# Side-chain swaps in a minibinder against HypA

The target was the bacterial hydrogenase maturation nickel metallochaperone HypA.

Target sequence: MHDLLAAKDILDAALKEAERKNLKKITKLVIELGKIIDHGEGISQENLEFNLKMVAKGTLAENAQIVIKGINQPVVRLVELEGE

Starting minibinder: SRLRLVLEFEFEDFNGDPWRALVLKDEDDGAYVIRFKNLNTGEVDELRLTRRRAGYILKALFERAESTGNTKMMADIEEYLRKEYGDEVFLEQ

This is the structural model for those sequences.
Amino acid sequence: MHDLLAAKDILDAALKEAERKNLKKITKLVIELGKIIDHGEGISQENLEFNLKMVAKGTLAENAQIVIKGINQPVVRLVELEGE
Amino acid sequence: SRLRLVLEFEFEDFNGDPWRALVLKDEDDGAYVIRFKNLNTGEVDELRLTRRRAGYILKALFERAESTGNTKMMADIEEYLRKEYGDEVFLEQ
Repeated sequence: MHDLLAAKDILDAALKEAERKNLKKITKLVIELGKIIDHGEGISQENLEFNLKMVAKGTLAENAQIVIKGINQPVVRLVELEGE
Repeated sequence: SRLRLVLEFEFEDFNGDPWRALVLKDEDDGAYVIRFKNLNTGEVDELRLTRRRAGYILKALFERAESTGNTKMMADIEEYLRKEYGDEVFLEQ
């Protein structure tokens, strides 16, 4: 539902983890996307991917490969990142 | 803070939901707030951004407007970006 807010939360988590690992670039983000029904709609994969790419511009993640995996849990979470 | 509306446009998301975006400039520190409202559900999302990050996000929205044939959104964003960020904003990919 809040796919823009979800995208921002994912990016913030990724940037925090990259800082902790002293990464200079994030090359891949793996996200698990479940069905979260709060106002009659779940977050679409296409909206989440677009919004994540949008908010990532100008950050360490701006060219990261985005992999979204569907799951049967009501969550959206970053489960893996790769970087250099 | 003193937010001034500097750009407004509408678009459809990948589900076909209509959205209205308001781009507000904070006159006190030059930051931006981009507020998105889903016109079907009434949900509001917003981002508070540096001027630099706002430019990148508006360029991404311009590219979406271009790819979806939303000529008014495309023109409005381009006009603002060229006026406030300069022509070079369209040379980066």

All structures were computer models, and every effect on binding was predicted from them rather than measured.

## The binder's first helix and nearby sheet

The first step swapped two arginines in the binder's first helix, R53M and R64K, and computed binding went down sharply. Arg53 had hydrogen-bonded to the backbone of target Val55 and Lys57, while Arg64 had rested against target Phe50. Methionine cannot donate those bonds, which may be part of why the variant could not be placed reliably on HypA. The starting design remained the parent, the base for further swaps until something improved on it.

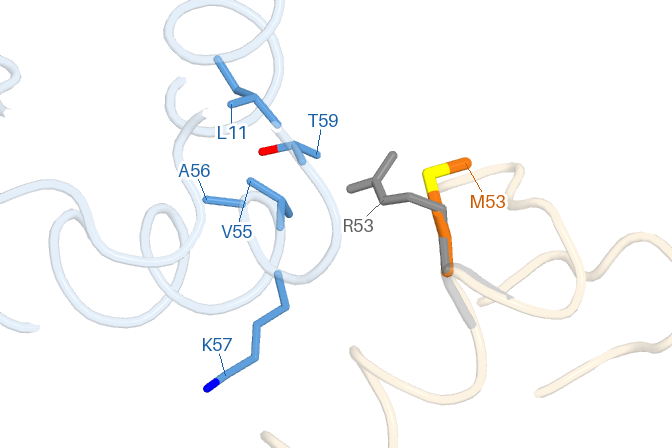
R53M laid onto the parent's pose near target Val55 and Lys57, with the old side chain gray, the new one orange and target residues blue. Dashes in these pictures mark polar contacts in a single prediction; the description keeps to bonds found in a majority of the models.

N15D with F36Q gave a better predicted binder. In a binder loop, Asn15 had only grazed target Ser44 and Asn47, whereas Asp15 hydrogen-bonded to both, plausibly because a carboxylate is a strong acceptor. On the third strand, Gln36 gave up most of phenylalanine's contact with target Leu4. The loop seemed the likelier source of the gain, though neither swap was tested alone. Both were carried forward.

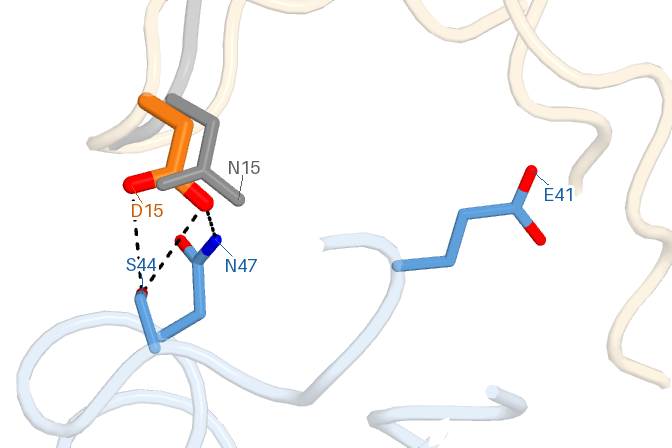
N15D beside target Glu41, Ser44 and Asn47.

With L47I and Y56N, computed binding went up. On the binder's fourth strand, Ile47 kept leucine's contacts with target Leu4 and Lys8 and also reached Leu5. In the helix, Tyr56 had leaned on target Lys57 and Gly58; Asn56 stayed against Lys57 and hydrogen-bonded to its backbone. Nearby, binder Asp45 gained a bond to the backbone of target Leu5, and binder Arg53 traded its bond to target Val55 for a salt bridge with Asp12. This apparently closer-fitting design became the parent.

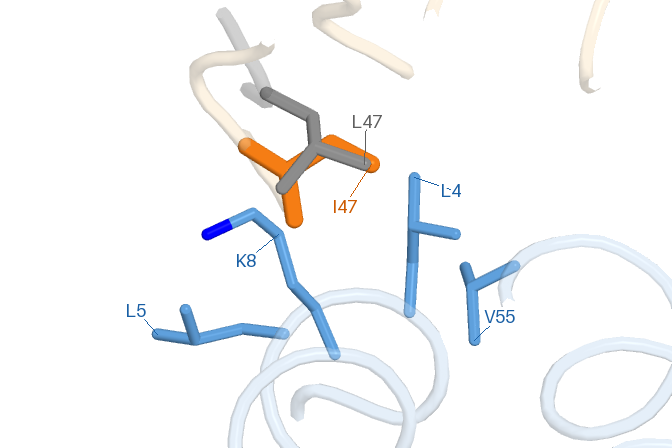
L47I among target Leu4, Leu5, Lys8 and Val55.

D45R and E63D made a much poorer predicted binder. Asp45, on the binder's fourth strand, had hydrogen-bonded to the backbone of target Asp3, Leu4 and Leu5. These begin a helix, where exposed amide groups generally welcome a carboxylate and offer little to arginine. Shortening binder Glu63 may also have strained its salt bridge with target Lys57, but no dependable complex emerged to confirm either idea.

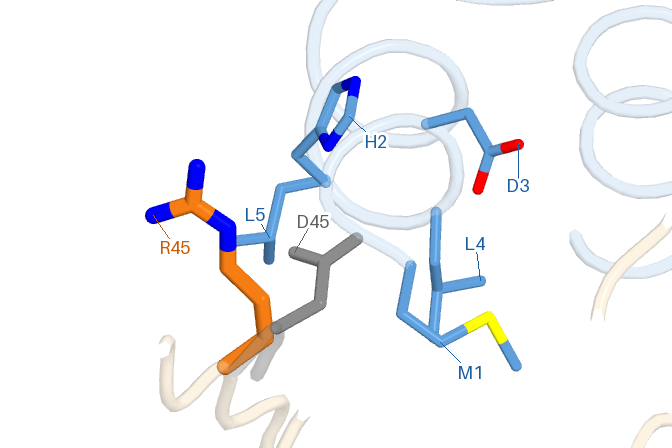
D45R next to the target stretch from Met1 to Leu5.

## Around HypA's Phe50 and Met54

Computed binding fell steeply after F14Q and A60K. The binder's loop residue Phe14 had lain against target Glu46, Asn47 and Phe50, and its helix residue Ala60 against Met54. The variant's position on HypA was uncertain. Losing an aromatic surface could account for that, as could crowding a long, charged lysine against a methionine.

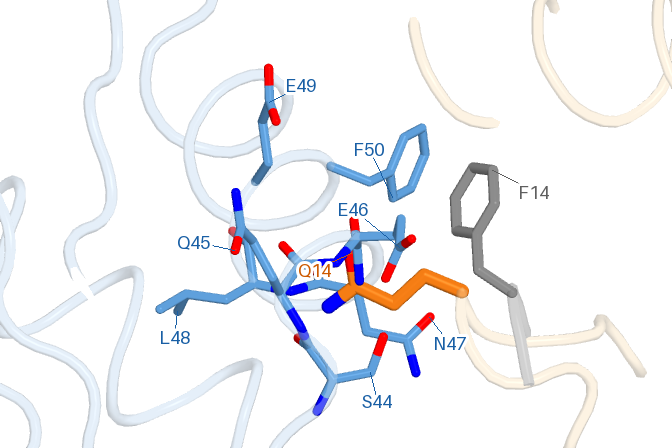
F14Q laid onto the parent's pose, near target Glu46, Asn47 and Phe50.

The next step paired R53M with A60L and produced a far poorer predicted binder, with no trustworthy bound arrangement. Methionine could not keep binder Arg53's salt bridge to target Asp12. Leucine is chemically suited to target Met54 but, like lysine, may have been too large for the space binder Ala60 occupied.

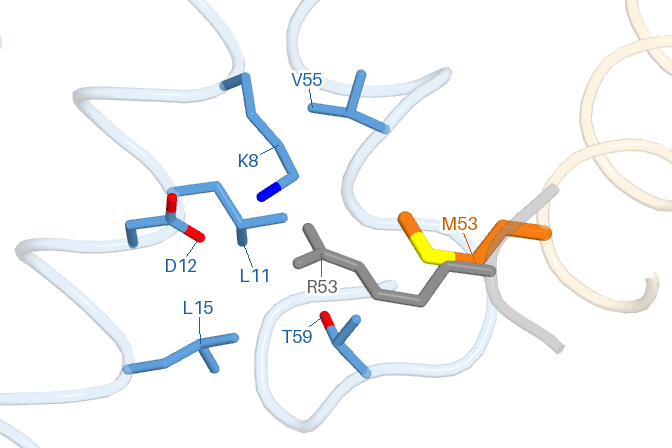
R53M with target Lys8, Leu11, Asp12 and Val55.

F14R plus R52Q sent computed binding far down. Binder Arg14 retained the backbone hydrogen bond to target Asn47 and still touched Glu46, but lost the ring's packing against Asn47 and Phe50. In the helix, Gln52 did not replace arginine's bond to the backbone of target Gly58. Both position 14 variants were consistent with a need for a flat, nonpolar side chain.

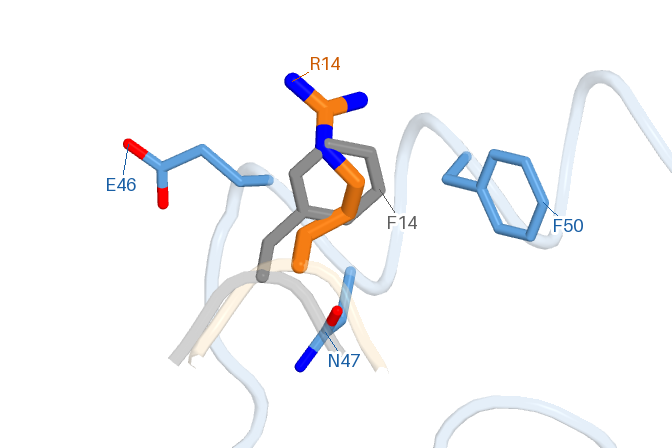
F14R facing target Glu46, Asn47 and Phe50.

## The fourth strand and HypA's N-terminus

The design carrying E43V and I47Q was a much poorer predicted binder. Binder Glu43 had hydrogen-bonded to the backbone of target Met1 and His2, which a valine side chain cannot do. Glutamine brought a polar amide to the spot where binder Ile47 had nestled against target Leu4, Leu5 and Lys8. Either mismatch might explain why the models found no convincing fit.

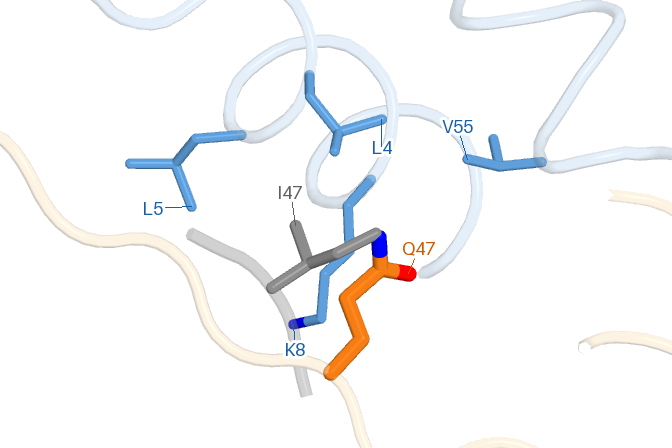
I47Q near target Leu4, Leu5, Lys8 and Val55.

Swapping in D45S and E63K lowered computed binding greatly. Binder Ser45 still touched target His2, but the contact with Leu4 and the backbone bonds at the start of the helix were gone. Binder Lys63 put a positive charge beside target Lys57, where there had been a salt bridge. Both changes probably contributed.

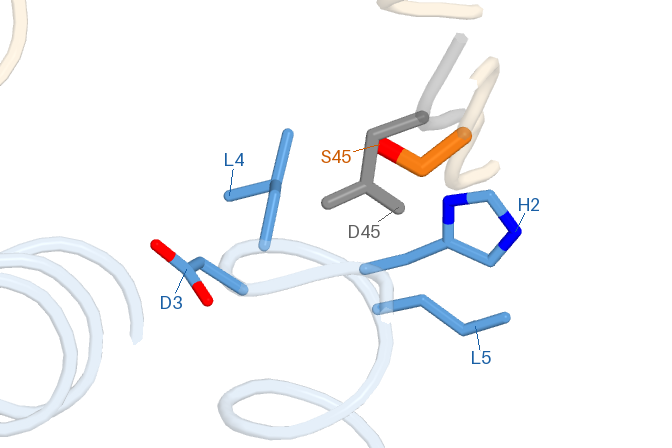
D45S alongside target His2, Asp3, Leu4 and Leu5.

V44L and E63A yielded a poorer predicted binder. Binder Val44's backbone hydrogen bond to target His2 did not persist with leucine, a reminder that swapping side chains can disturb main-chain contacts. Binder Ala63 lost the salt bridge to target Lys57. The drop was smaller than in the previous step, perhaps because alanine added no repulsion and binder Asp45 remained.

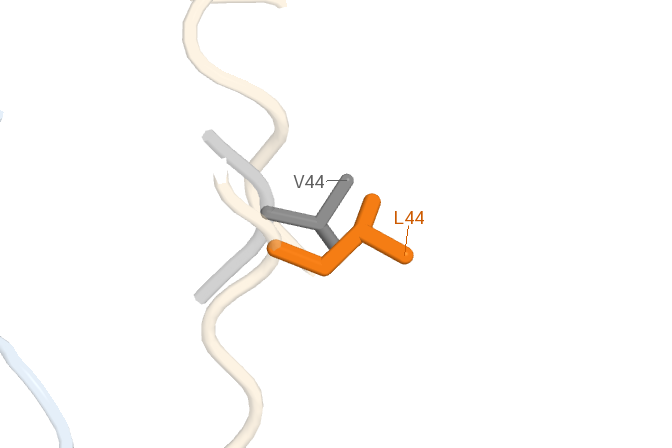
V44L, with no target residue close enough to be drawn.

When F14D was combined with D45Q, computed binding dropped a long way, and the binder had no well-defined position. Aspartate replaced the binder's ring with a negative charge near target Glu46. Glutamine, longer than Asp45 and neutral, presumably suited the target backbone from Asp3 to Leu5 less well.

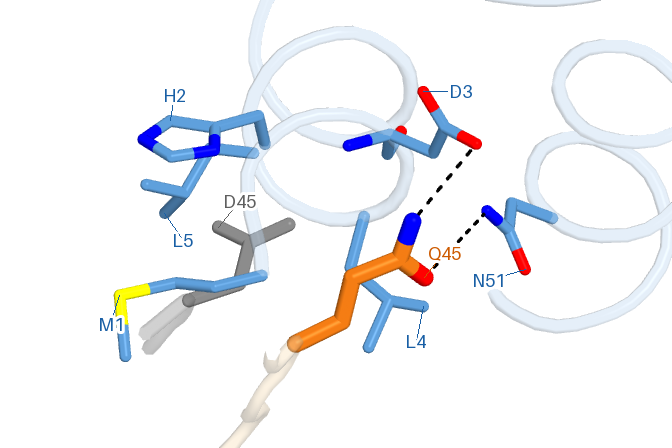
D45Q with target Met1 through Leu5, and Asn51.

E43D together with R53V was a far poorer predicted binder than the parent. Binder Asp43 kept glutamate's charge but may have been too short to reach the backbone of target Met1 and His2. Binder Val53 had no charge to offer target Asp12. The modelled complex was too uncertain to show which contacts survived.

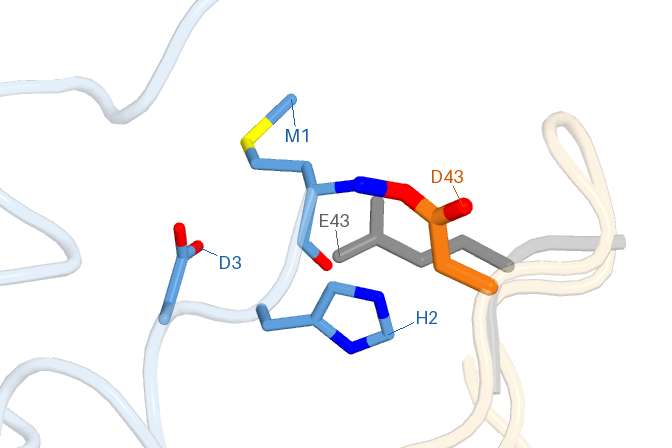
E43D close to target Met1, His2 and Asp3.

Pairing D45S with R53N brought computed binding down heavily and left no reliable placement. The swaps removed both the binder carboxylate at the start of the target's N-terminal helix and the arginine that met Asp12 farther along. Small, neutral polar groups apparently could not stand in for this pair.

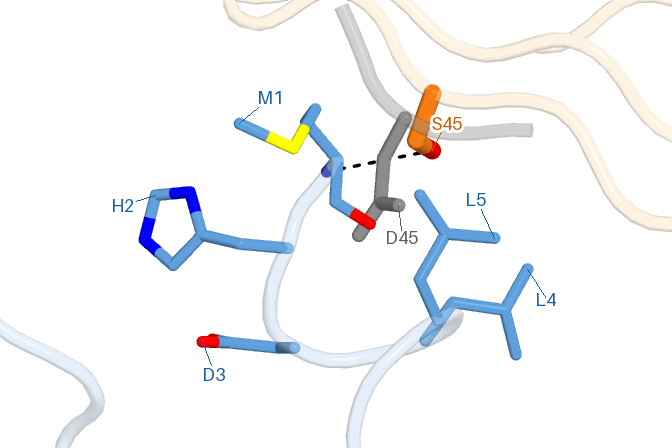
D45S beside the target segment from Met1 to Leu5.

## The interface rim and the helix arginines

F11M and E46Q raised computed binding, and both joined the parent. On the binder's first strand, neither Phe11 nor Met11 made lasting contact with HypA. On the fourth, Gln46 only brushed target Leu5, as glutamate had. Binder Asp45 now sat near the like-charged target Asp3, hardly an obvious benefit. The contacts did not explain this gain.

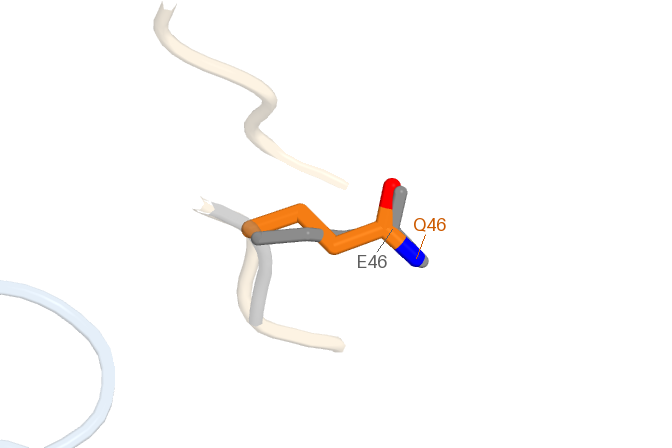
E46Q, with no target residue within drawing distance.

R52A with E63A resulted in a poorer predicted binder. The binder's helix lost its hydrogen bond to the backbone of target Gly58 and its salt bridge to Lys57, as neither alanine held a contact. Binder Asn56 picked up a bond to the backbone of target Lys57, seemingly too little to compensate.

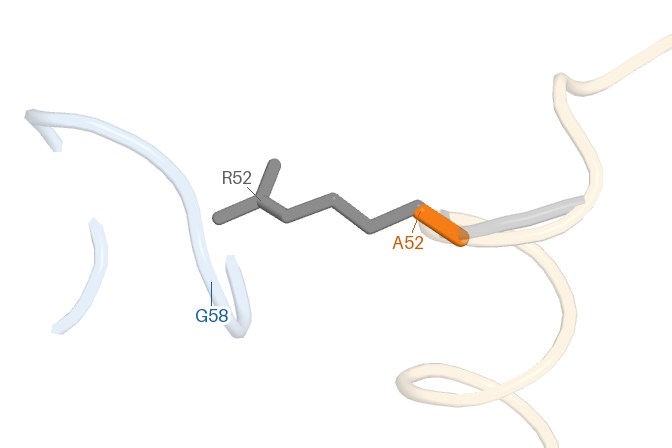
R52A near target Gly58.

After R2N and N40R, computed binding was essentially unchanged. Both positions lay in binder loops and had no persistent contact with HypA before or after, which fitted the neutral result. Binder Asp45 gained a hydrogen bond to target His2 without evident benefit, and the swaps were not kept.

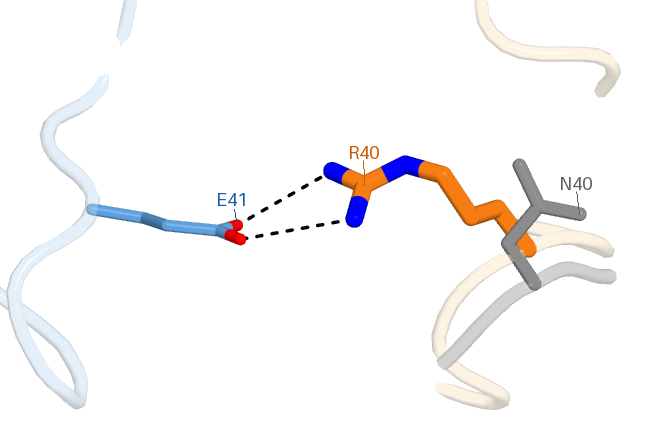
N40R and target Glu41.

T50S and R53E made the design a much poorer predicted binder. Binder loop position 50 had no stable target contact either way. Binder Arg53 had bridged to target Asp12 despite the nearby positive Lys8; Glu53 paired with Lys8 instead. Although binder Gln36 shifted from target Leu4 to Met1, nothing replaced the lost hydrogen bonds from binder Asp13 to target Asn47 and from binder Val44 to target His2. The new salt bridge may have come at the cost of the wider fit.

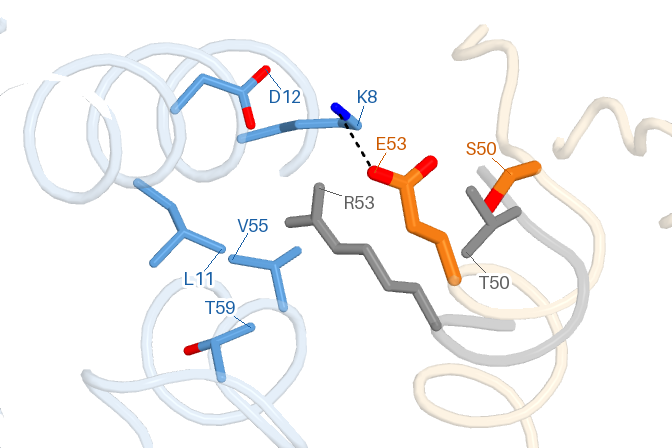
R53E and T50S with target Lys8, Leu11, Asp12 and Val55.

With W19L and R53E, computed binding went down steeply. Position 19, on the binder's second strand, stayed clear of regular contact with HypA. Binder Glu53 again paired with target Lys8, while binder Asp15, Val44 and Lys59 lost contacts with target Ser44, His2 and Lys57, respectively. Similar results with different companion swaps pointed toward the charge reversal as the cause.

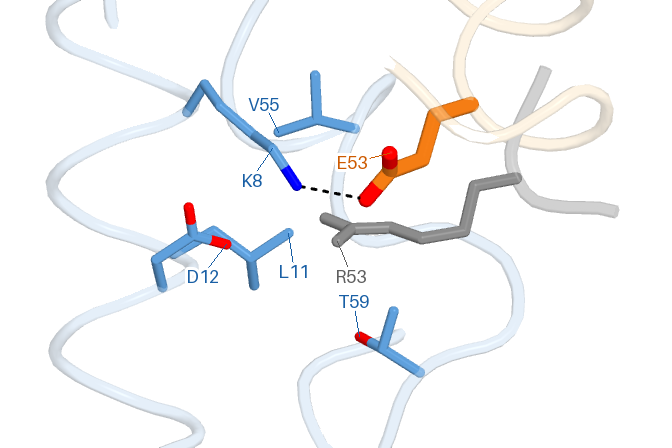
R53E among target Lys8, Leu11, Asp12 and Thr59.

R52K and R53V gave a far poorer predicted binder, which the models could not position with confidence. Lysine might still have bonded to the backbone of target Gly58, as binder Arg52 had, but valine could not preserve the bridge to target Asp12. Every variant lacking binder Arg53 had fared much worse, though always alongside another swap.

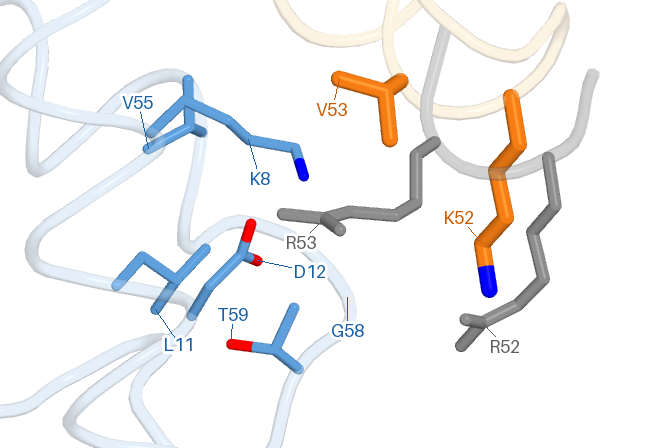
R53V and R52K near target Lys8, Asp12, Val55 and Gly58.

## What HypA wants from a binder

The best design carried F11M, N15D, F36Q, E46Q, L47I and Y56N. It was a far better predicted binder than the start, with a confidently modelled interface.

Final sequence: SRLRLVLEFEMEDFDGDPWRALVLKDEDDGAYVIRQKNLNTGEVDQIRLTRRRAGNILKALFERAESTGNTKMMADIEEYLRKEYGDEVFLEQ

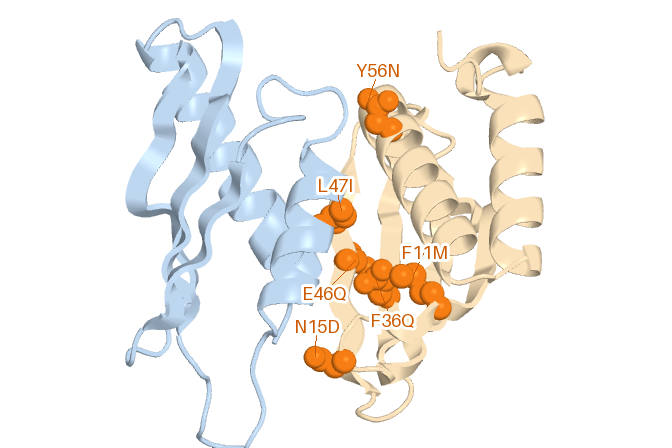
The whole final complex, with HypA pale blue, the binder pale orange and side chains that differ from the start as orange spheres.

At HypA's N-terminus, the predictions favored acidic binder side chains that bond to exposed backbone, Glu43 and Asp45, next to a nonpolar Ile47 against target Leu4 and Leu5. Around target Ser44, Asn47 and Phe50, they favored the binder's aromatic Phe14, flanked by hydrogen-bonding Asp13 and Asp15.

On the binder's helix, the most consistent preference was for Arg53, long and positive, opposite target Asp12. The predictions also favored binder Arg52 by target Gly58, a compact polar Asn56 and an acidic Glu63 by target Lys57, and a small Ala60 against target Met54.

Because swaps came in pairs, these single-position preferences remain inferences. The predictions argued against replacing the binder's Arg53 or Asp45, making positions 14 or 47 polar, enlarging Ala60, or removing the negative charge at position 63.